# Substitutions in a minibinder against the Arsenicicoccus mini-circle protein

The binder covers a largely helical surface of the Arsenicicoccus mini-circle protein, where aromatic and methionine side chains are bordered by histidines and charged loop residues.

Target sequence: MYAPTTDPEVHMLAGYADSQVDALRASAADLTDDQARQRPARSELCLGGLLRHVTYVLRQHAEGGRSGEIDEAGYHAFMDSFAFDERHTLAEVLAELDHWRAACRERTLRSDPDEESLQPPAPWDGLPAMMGTRRYEMLHLVEELARHAGHADILREQLDGRLVPDLEARAAGREVWDPAAS

Starting binder, 65 residues: MSEEERAREELRKMSLDELLKLIIAVFEGDEEEANKLIPGIDTFSSAFFKVLMEVGFERLKSIMF

Structure prediction before any mutation:
Amino acid sequence: MYAPTTDPEVHMLAGYADSQVDALRASAADLTDDQARQRPARSELCLGGLLRHVTYVLRQHAEGGRSGEIDEAGYHAFMDSFAFDERHTLAEVLAELDHWRAACRERTLRSDPDEESLQPPAPWDGLPAMMGTRRYEMLHLVEELARHAGHADILREQLDGRLVPDLEARAAGREVWDPAAS
Amino acid sequence: MSEEERAREELRKMSLDELLKLIIAVFEGDEEEANKLIPGIDTFSSAFFKVLMEVGFERLKSIMF
């Protein structure tokens, strides 16, 4: 949700991340497990898998201290984060999302944005682990969540034509905006 | 063609759902499931793991943006 503020930086960044998770969570409103398993786009991404992956990302940021090379266990955890199959239910995924978004928010609110640490590598771009600030780390989280919220918008539209902005408004008890009523 | 190249070609034919199931099976040591998903390939070699990682990242490239 668009919410300009004069709050301190970490509160602003926590709010940005939270607003994207709100959109991601709203994208699953009223869906069944079977709908969350459908792969409506050419990428074959499903909404349940996307939400599991977002939860994985939030956990990584909440726990912190990640660095070094991607080993076999790390690769498995990353790839498994995109799966949504008979092992999973949407209710369980949303409960994990709620848990890890809160833990991530708590860490963000107590962060020093100027603190430096070794950031994880990006081997798909040929990039090793590099030094970065906590500010960079929090901004990258916002960027990643926003891109995935956009993926969720399209996946939901493909499933049943419903729009995430409308779903988000209903979840918050707000009136759905009608541009024709201006 | 090499065993590695044949593995790469077979992995690229898999749906994302099948590929994810294979990655899970290989990591968990489920030989029966791995053989079912990609028959005729030694899925427990280090050469195969390198190719599996390459194809996995390649397949998910479109949603990393």
């Amino acid at each position: 949700m668009y919410a300009p503020t004069t709050d301190p930086e970490v509160h602003m960044l926590a709010g940005y991340a939270d607003s994207q998770v709100d959109a991601l969570r709203a994208s699953a409103a009223d869906l069944t497990d079977d709908q969350a398993r459908q792969r409506p786009a050419r990428s074959e991404l499903c909404l349940g898998g996307l939400l599991r992956h977002v939860t994985y990302v939030l956990r990584q940021h909440a726990e912190g201290g990640r660095s070094g090379e991607i080993d076999e266990a790390g690769y498995h955890a990353f790839m498994d984060s995109f799966a949504f199959d008979e092992r999973h239910t949407l209710a369980e995924v949303l409960a994990e999302l709620d848990h890890w978004r809160a833990a991530c928010r708590e860490r963000t609110l107590r962060s020093d944005p100027d603190e430096e640490s070794l950031q994880p590598p990006a081997p798909w771009d040929g990039l090793p682990a590099m030094m970065g600030t906590r500010r960079y780390e929090m901004l990258h989280l916002v960027e990643e969540l926003a891109r995935h919220a956009g993926h969720a918008d399209i996946l939901r539209e493909q499933l049943d034509g419903r729009l995430v902005p409308d779903l988000e408004a209903r979840a918050a008890g707000r009136e759905v905006w009608d541009p024709a009523a201006s | 063609m090499s065993e590695e190249e044949r593995a790469r070609e077979e992995l690229r034919k898999m749906s994302l759902d099948e590929l994810l199931k294979l990655i899970i099976a290989v990591f968990e040591g489920d030989e029966e499931e791995a053989n079912k998903l990609i028959p005729g390939i030694d899925t427990f070699s280090s050469a195969f793991f390198k190719v599996l990682m390459e194809v996995g990242f390649e397949r998910l490239k479109s949603i990393m943006f």

The binder meets this surface with helix 2, helix 4 and its C-terminal loop. All structures and effects described here are computed, and none rests on a binding measurement. Each mutant is made from and compared with the reference, the best design so far, which is initially the starting binder.

## M53W

Binder M53, in helix 4, lies against target Y75. The M53W variant is predicted to lose affinity. No reliable bound structure emerges, so poor accommodation of the rigid indole is only a possible explanation.

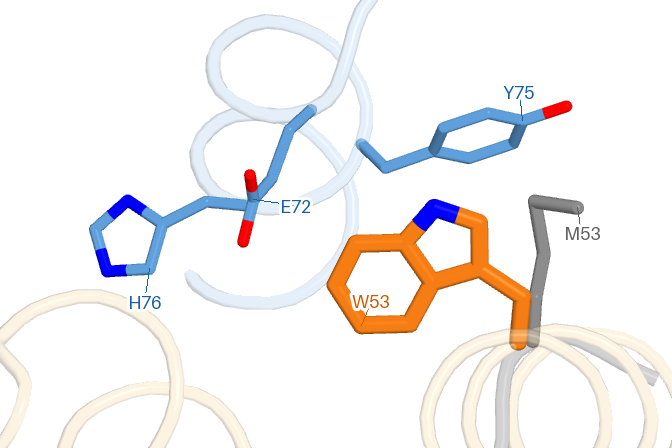
M53W near target E72, Y75 and H76, with the old side chain gray, the new one orange and target residues blue. Each close-up shows one of several predicted models, with close polar atoms joined by dashes; only those that persist from model to model count as bonds in the text.

## M64E

Binder M64, in the terminal loop, rests on target F78 and W124. The M64E variant shows poorer predicted binding. Its placement is uncertain, but burying a carboxylate against aromatic rings is probably costly.

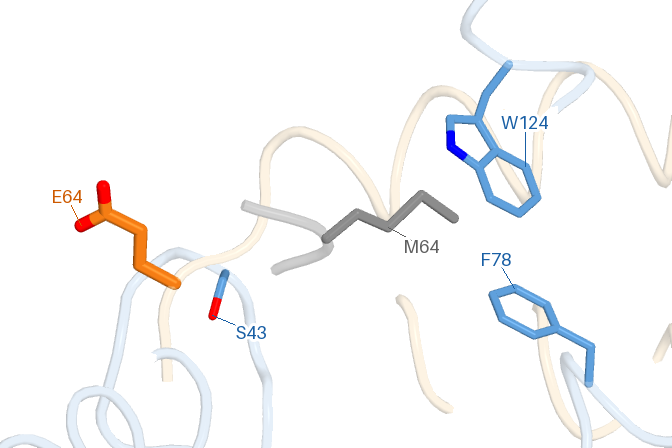
M64E, overlaid on the reference pose, with target S43, F78 and W124.

## I63F

Binder loop residue I63 contacts target L45, F82 and H151. The computed effect of I63F on binding is about neutral, and isoleucine stays. The ring trades target F82 for S43, while binder F65 gains contacts with target H140 and H151. These changes may offset each other.

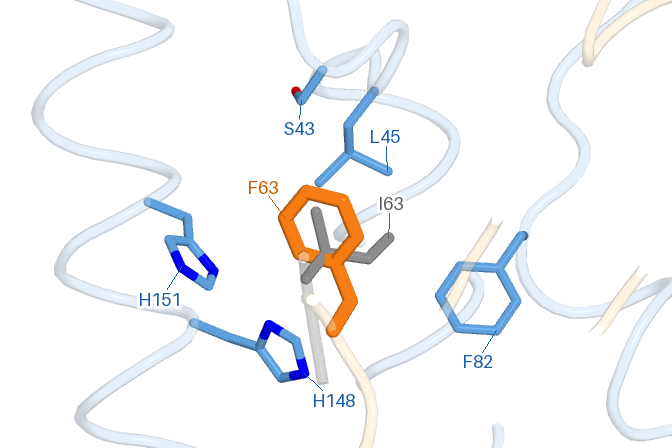
I63F with target S43, L45, F82, H148 and H151.

## M64R

Arginine replaces binder M64, which touches target F78 and W124. The M64R variant is expected to lose affinity, and its contacts cannot be assigned with confidence. Since both charges fare worse than methionine, this aromatic patch probably prefers a nonpolar partner.

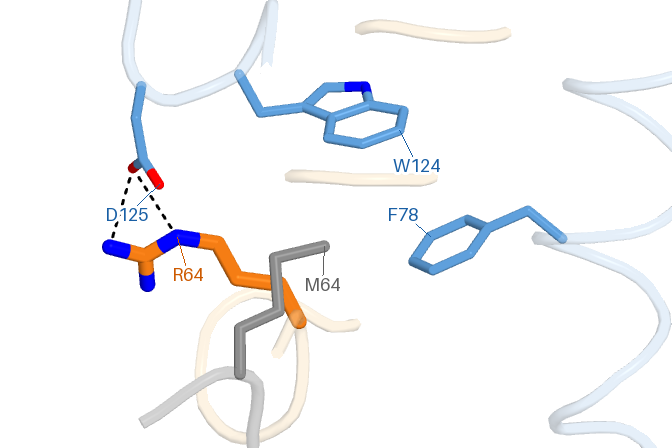
M64R with target F78, W124 and D125.

## I23S/I24R

In binder helix 2, I23 touches target Y75 and M79, and I24 touches target D80. The I23S/I24R variant shows far better predicted binding and becomes the reference. S23 retains the M79 contact and forms side-chain and backbone hydrogen bonds with target H76. R24 makes a salt bridge to target D85, although it also lies against the like-charged target R87. Polar side chains appear to suit this edge of the site, but neither substitution can be credited separately.

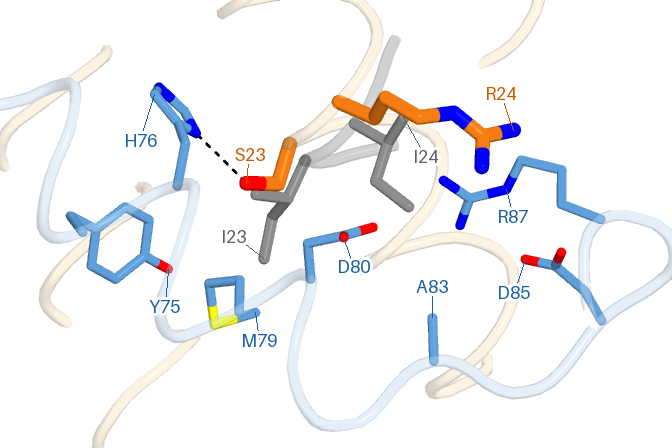
I23S/I24R with target Y75, H76, M79, D80, D85 and R87.

## F57W/S62N

Binder F57, in helix 4, sits among target Y75, F78 and W124, while loop residue S62 grazes target S43 and H151. The modelled effect of F57W/S62N is roughly neutral, and neither substitution is kept. W57 exchanges target F78 for P123, N62 remains peripheral, and binder F65 loses its backbone hydrogen bond to target R147. The larger aromatic seems tolerated, at least in this pairing.

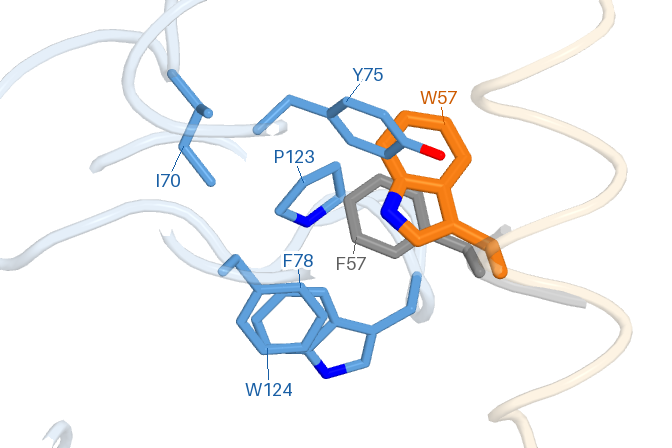
F57W with target Y75, F78, P123 and W124.

## F27A

Binder F27, in helix 2, contacts target A73 and H76. The F27A variant is predicted to gain affinity and becomes the reference. Alanine still touches H76, which binder F49 now reaches too. Removing the ring may let the helices settle together more easily.

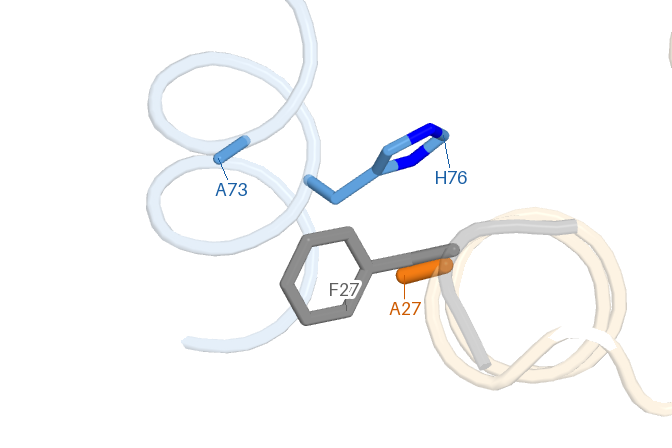
F27A with target A73 and H76.

## G56K

Binder G56, in helix 4, makes only glancing contact with target Y75 and M79. The G56K variant shows far poorer computed binding. Lysine lies against M79, and despite new salt bridges elsewhere, binder L19 and S23 lose that residue while binder L20 loses target F82. Glycine probably leaves room for helix 2 to approach the target.

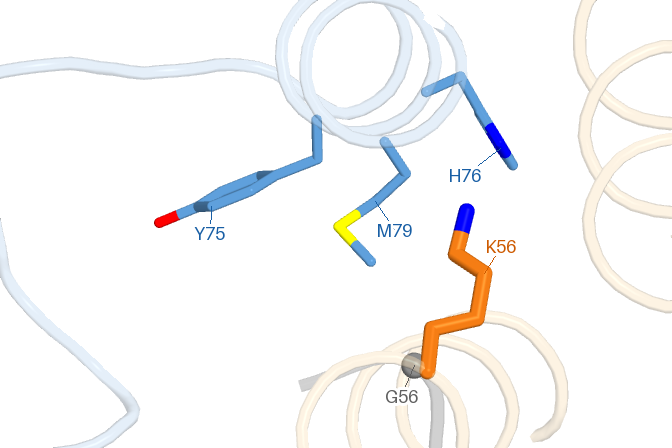
G56K with target Y75, H76 and M79.

## A27G

Binder A27 rests against target H76. The predicted effect of A27G is about neutral, so alanine is retained. Glycine scarcely reaches H76, and binder F65 shifts from target W124 to R147, H148 and H151. Small size seems to matter more at position 27 than the methyl contact.

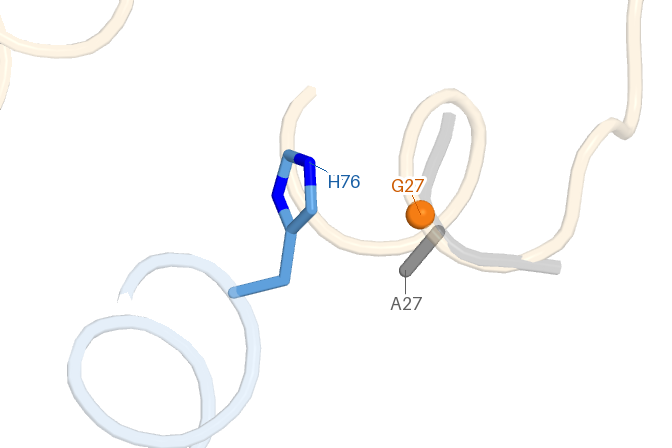
A27G with target H76.

## L52W

Binder L52, in helix 4, engages target Y75 through packing and a backbone hydrogen bond. The L52W variant is expected to lose much affinity. Tryptophan gives up both interactions and lies on target H76 and M79, while binder L19 and S23 lose M79. The indole plausibly crowds helix 2 away from this methionine.

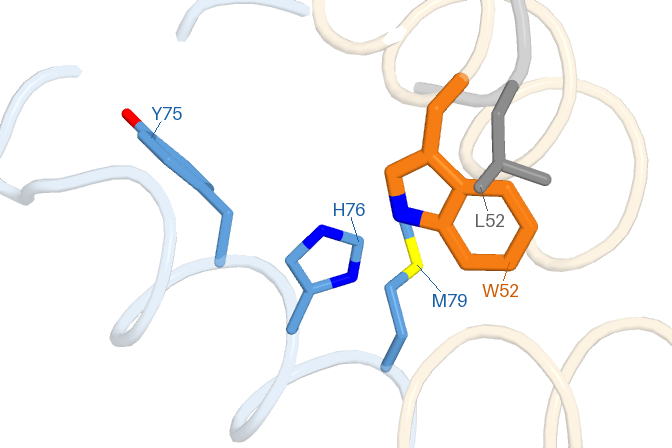
L52W with target Y75, H76 and M79.

## S23L/L52V

Binder S23 hydrogen-bonds to target H76 and touches M79, while binder L52 holds target Y75. The S23L/L52V variant shows far poorer modelled binding. L23 touches H76 and M79 and keeps the backbone hydrogen bond, but lacks the side-chain one. V52 makes no persistent target contact. The missing hydroxyl, the shorter reach of valine or both could be responsible.

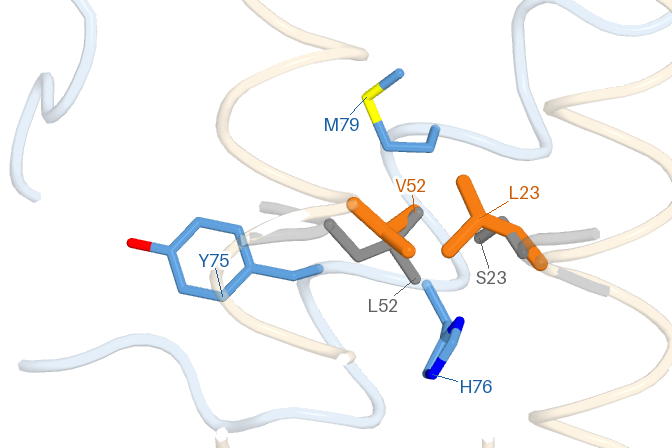
S23L/L52V with target Y75, H76 and M79.

## L20Y

Binder L20, in helix 2, nestles against target M79, F82 and A83. The computed effect of L20Y on binding is negative. Tyrosine preserves these contacts and adds a hydrogen bond to the F82 backbone. However, binder L19 and S23 lose M79, and binder L16 loses its backbone hydrogen bond to target E44. The extra bulk may disturb its neighbours more than the new bond repays.

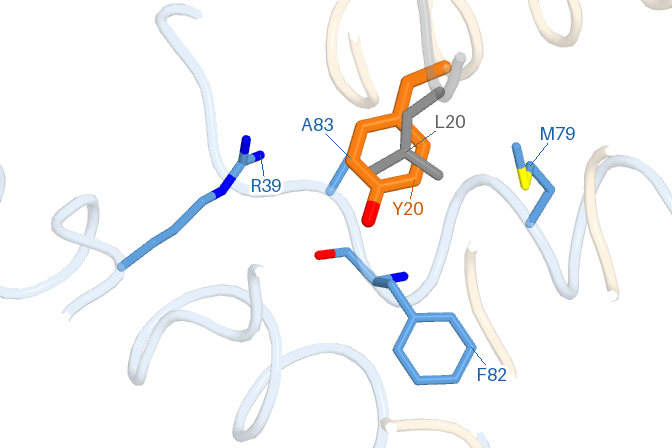
L20Y with target R39, M79, F82 and A83.

## L16K

Binder L16, in helix 2, touches target E44 and forms a backbone hydrogen bond with it. The L16K variant is predicted to lose affinity sharply. Lysine keeps both interactions and adds a hydrogen bond to the E44 backbone, but brings positive charge close to target R39. Repulsion from this arginine, the salt-bridge partner of binder D17, is a likely cause.

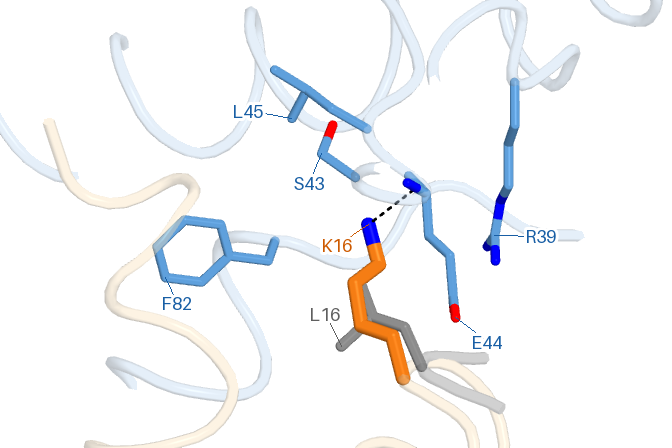
L16K with target R39, S43, E44, L45 and F82.

## I63M

In the current reference, binder I63 contacts target L45 and F82. The I63M variant shows better predicted binding and becomes the reference. Methionine keeps both partners and also reaches target H148, suggesting that a flexible, unbranched chain fits this recess. Helix 2 also gains contacts with target Y75 and H76 while shedding others, so the benefit may not be wholly local.

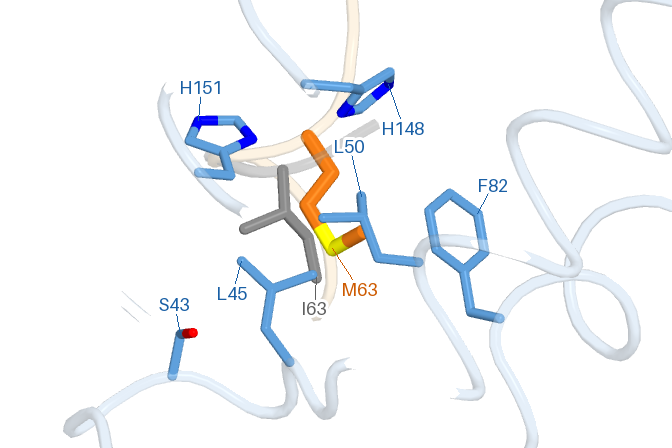
I63M with target L45, F82, H148 and H151.

## F49S

Binder F49, in helix 4, covers target D71, E72 and Y75. The modelled effect of F49S on binding is negative. Serine replaces that packing with a hydrogen bond to E72, and binder S23 loses its packing against target Y75 and H76. A polar bond probably cannot make up for the broad face of the ring.

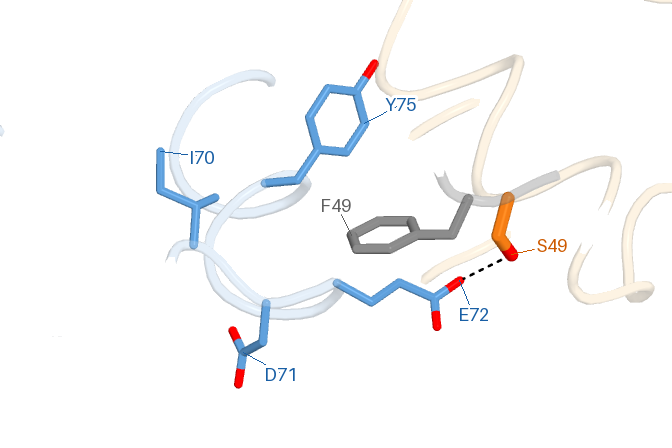
F49S with target I70, D71, E72 and Y75.

## R24H/L60Y

Binder R24 touches target H76, makes a backbone hydrogen bond to it and lies near target R87. Binder L60, in helix 4, contacts target E44, M79 and F82. The R24H/L60Y variant is expected to keep roughly the same affinity, and the reference stands. H24 preserves the H76 interactions without the like-charge pairing, and Y60 exchanges target E44 for F78. Both substitutions may be tolerated, or their effects may cancel.

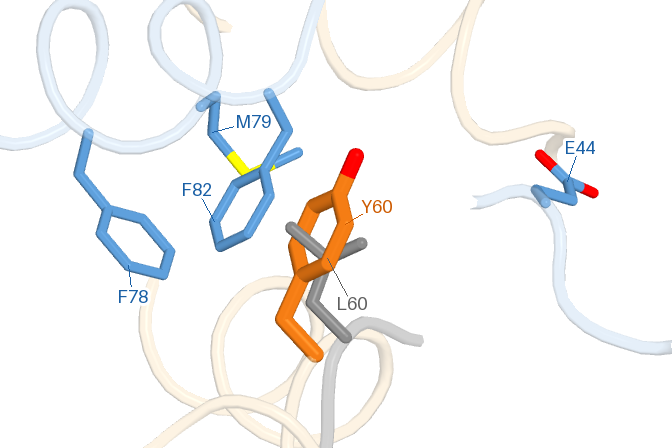
L60Y with target E44, F78, M79 and F82.

## I23S/I24R/F27A/I63M and the target's preferences

The best design in the series carries I23S/I24R/F27A/I63M. It is predicted to bind far better than the starting binder, and its interface is modelled with confidence.

Final sequence: MSEEERAREELRKMSLDELLKLSRAVAEGDEEEANKLIPGIDTFSSAFFKVLMEVGFERLKSMMF

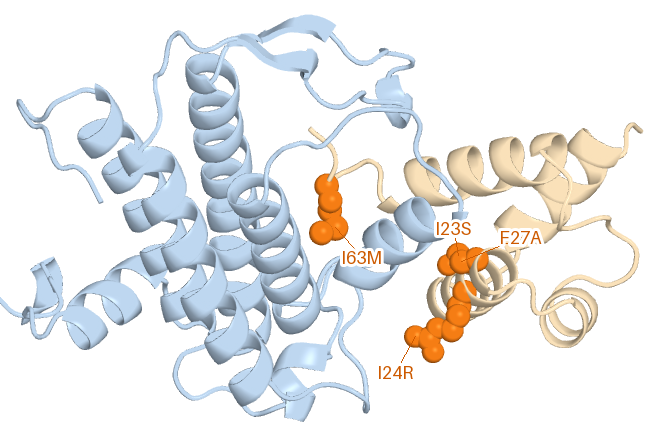
The final complex, with the target pale blue, the binder pale orange and the I23S/I24R/F27A/I63M side chains as orange spheres.

The predictions favor a nonpolar core over target Y75, F78, M79, F82 and W124, supplied by binder L20, F49, L52, M53, F57, L60 and M64. Around it, they favor methionine at binder position 63, alanine or glycine at 27, and glycine over lysine at 56. At positions 23 and 24, serine with arginine is preferred to two isoleucines, with the serine hydrogen-bonding to target H76. Salt bridges from binder D17 and R59 to target R39 and E44, respectively, border the final interface, although neither binder position is varied.

The predictions disfavor larger aromatics at binder positions 20, 52 and 53, either charge at 64, lysine at 16 near target R39, serine in place of the ring at 49, and the S23L/L52V pair. Overall, they favor preserving the close fit around target Y75 and M79 over adding a hydrogen bond or salt bridge at its expense.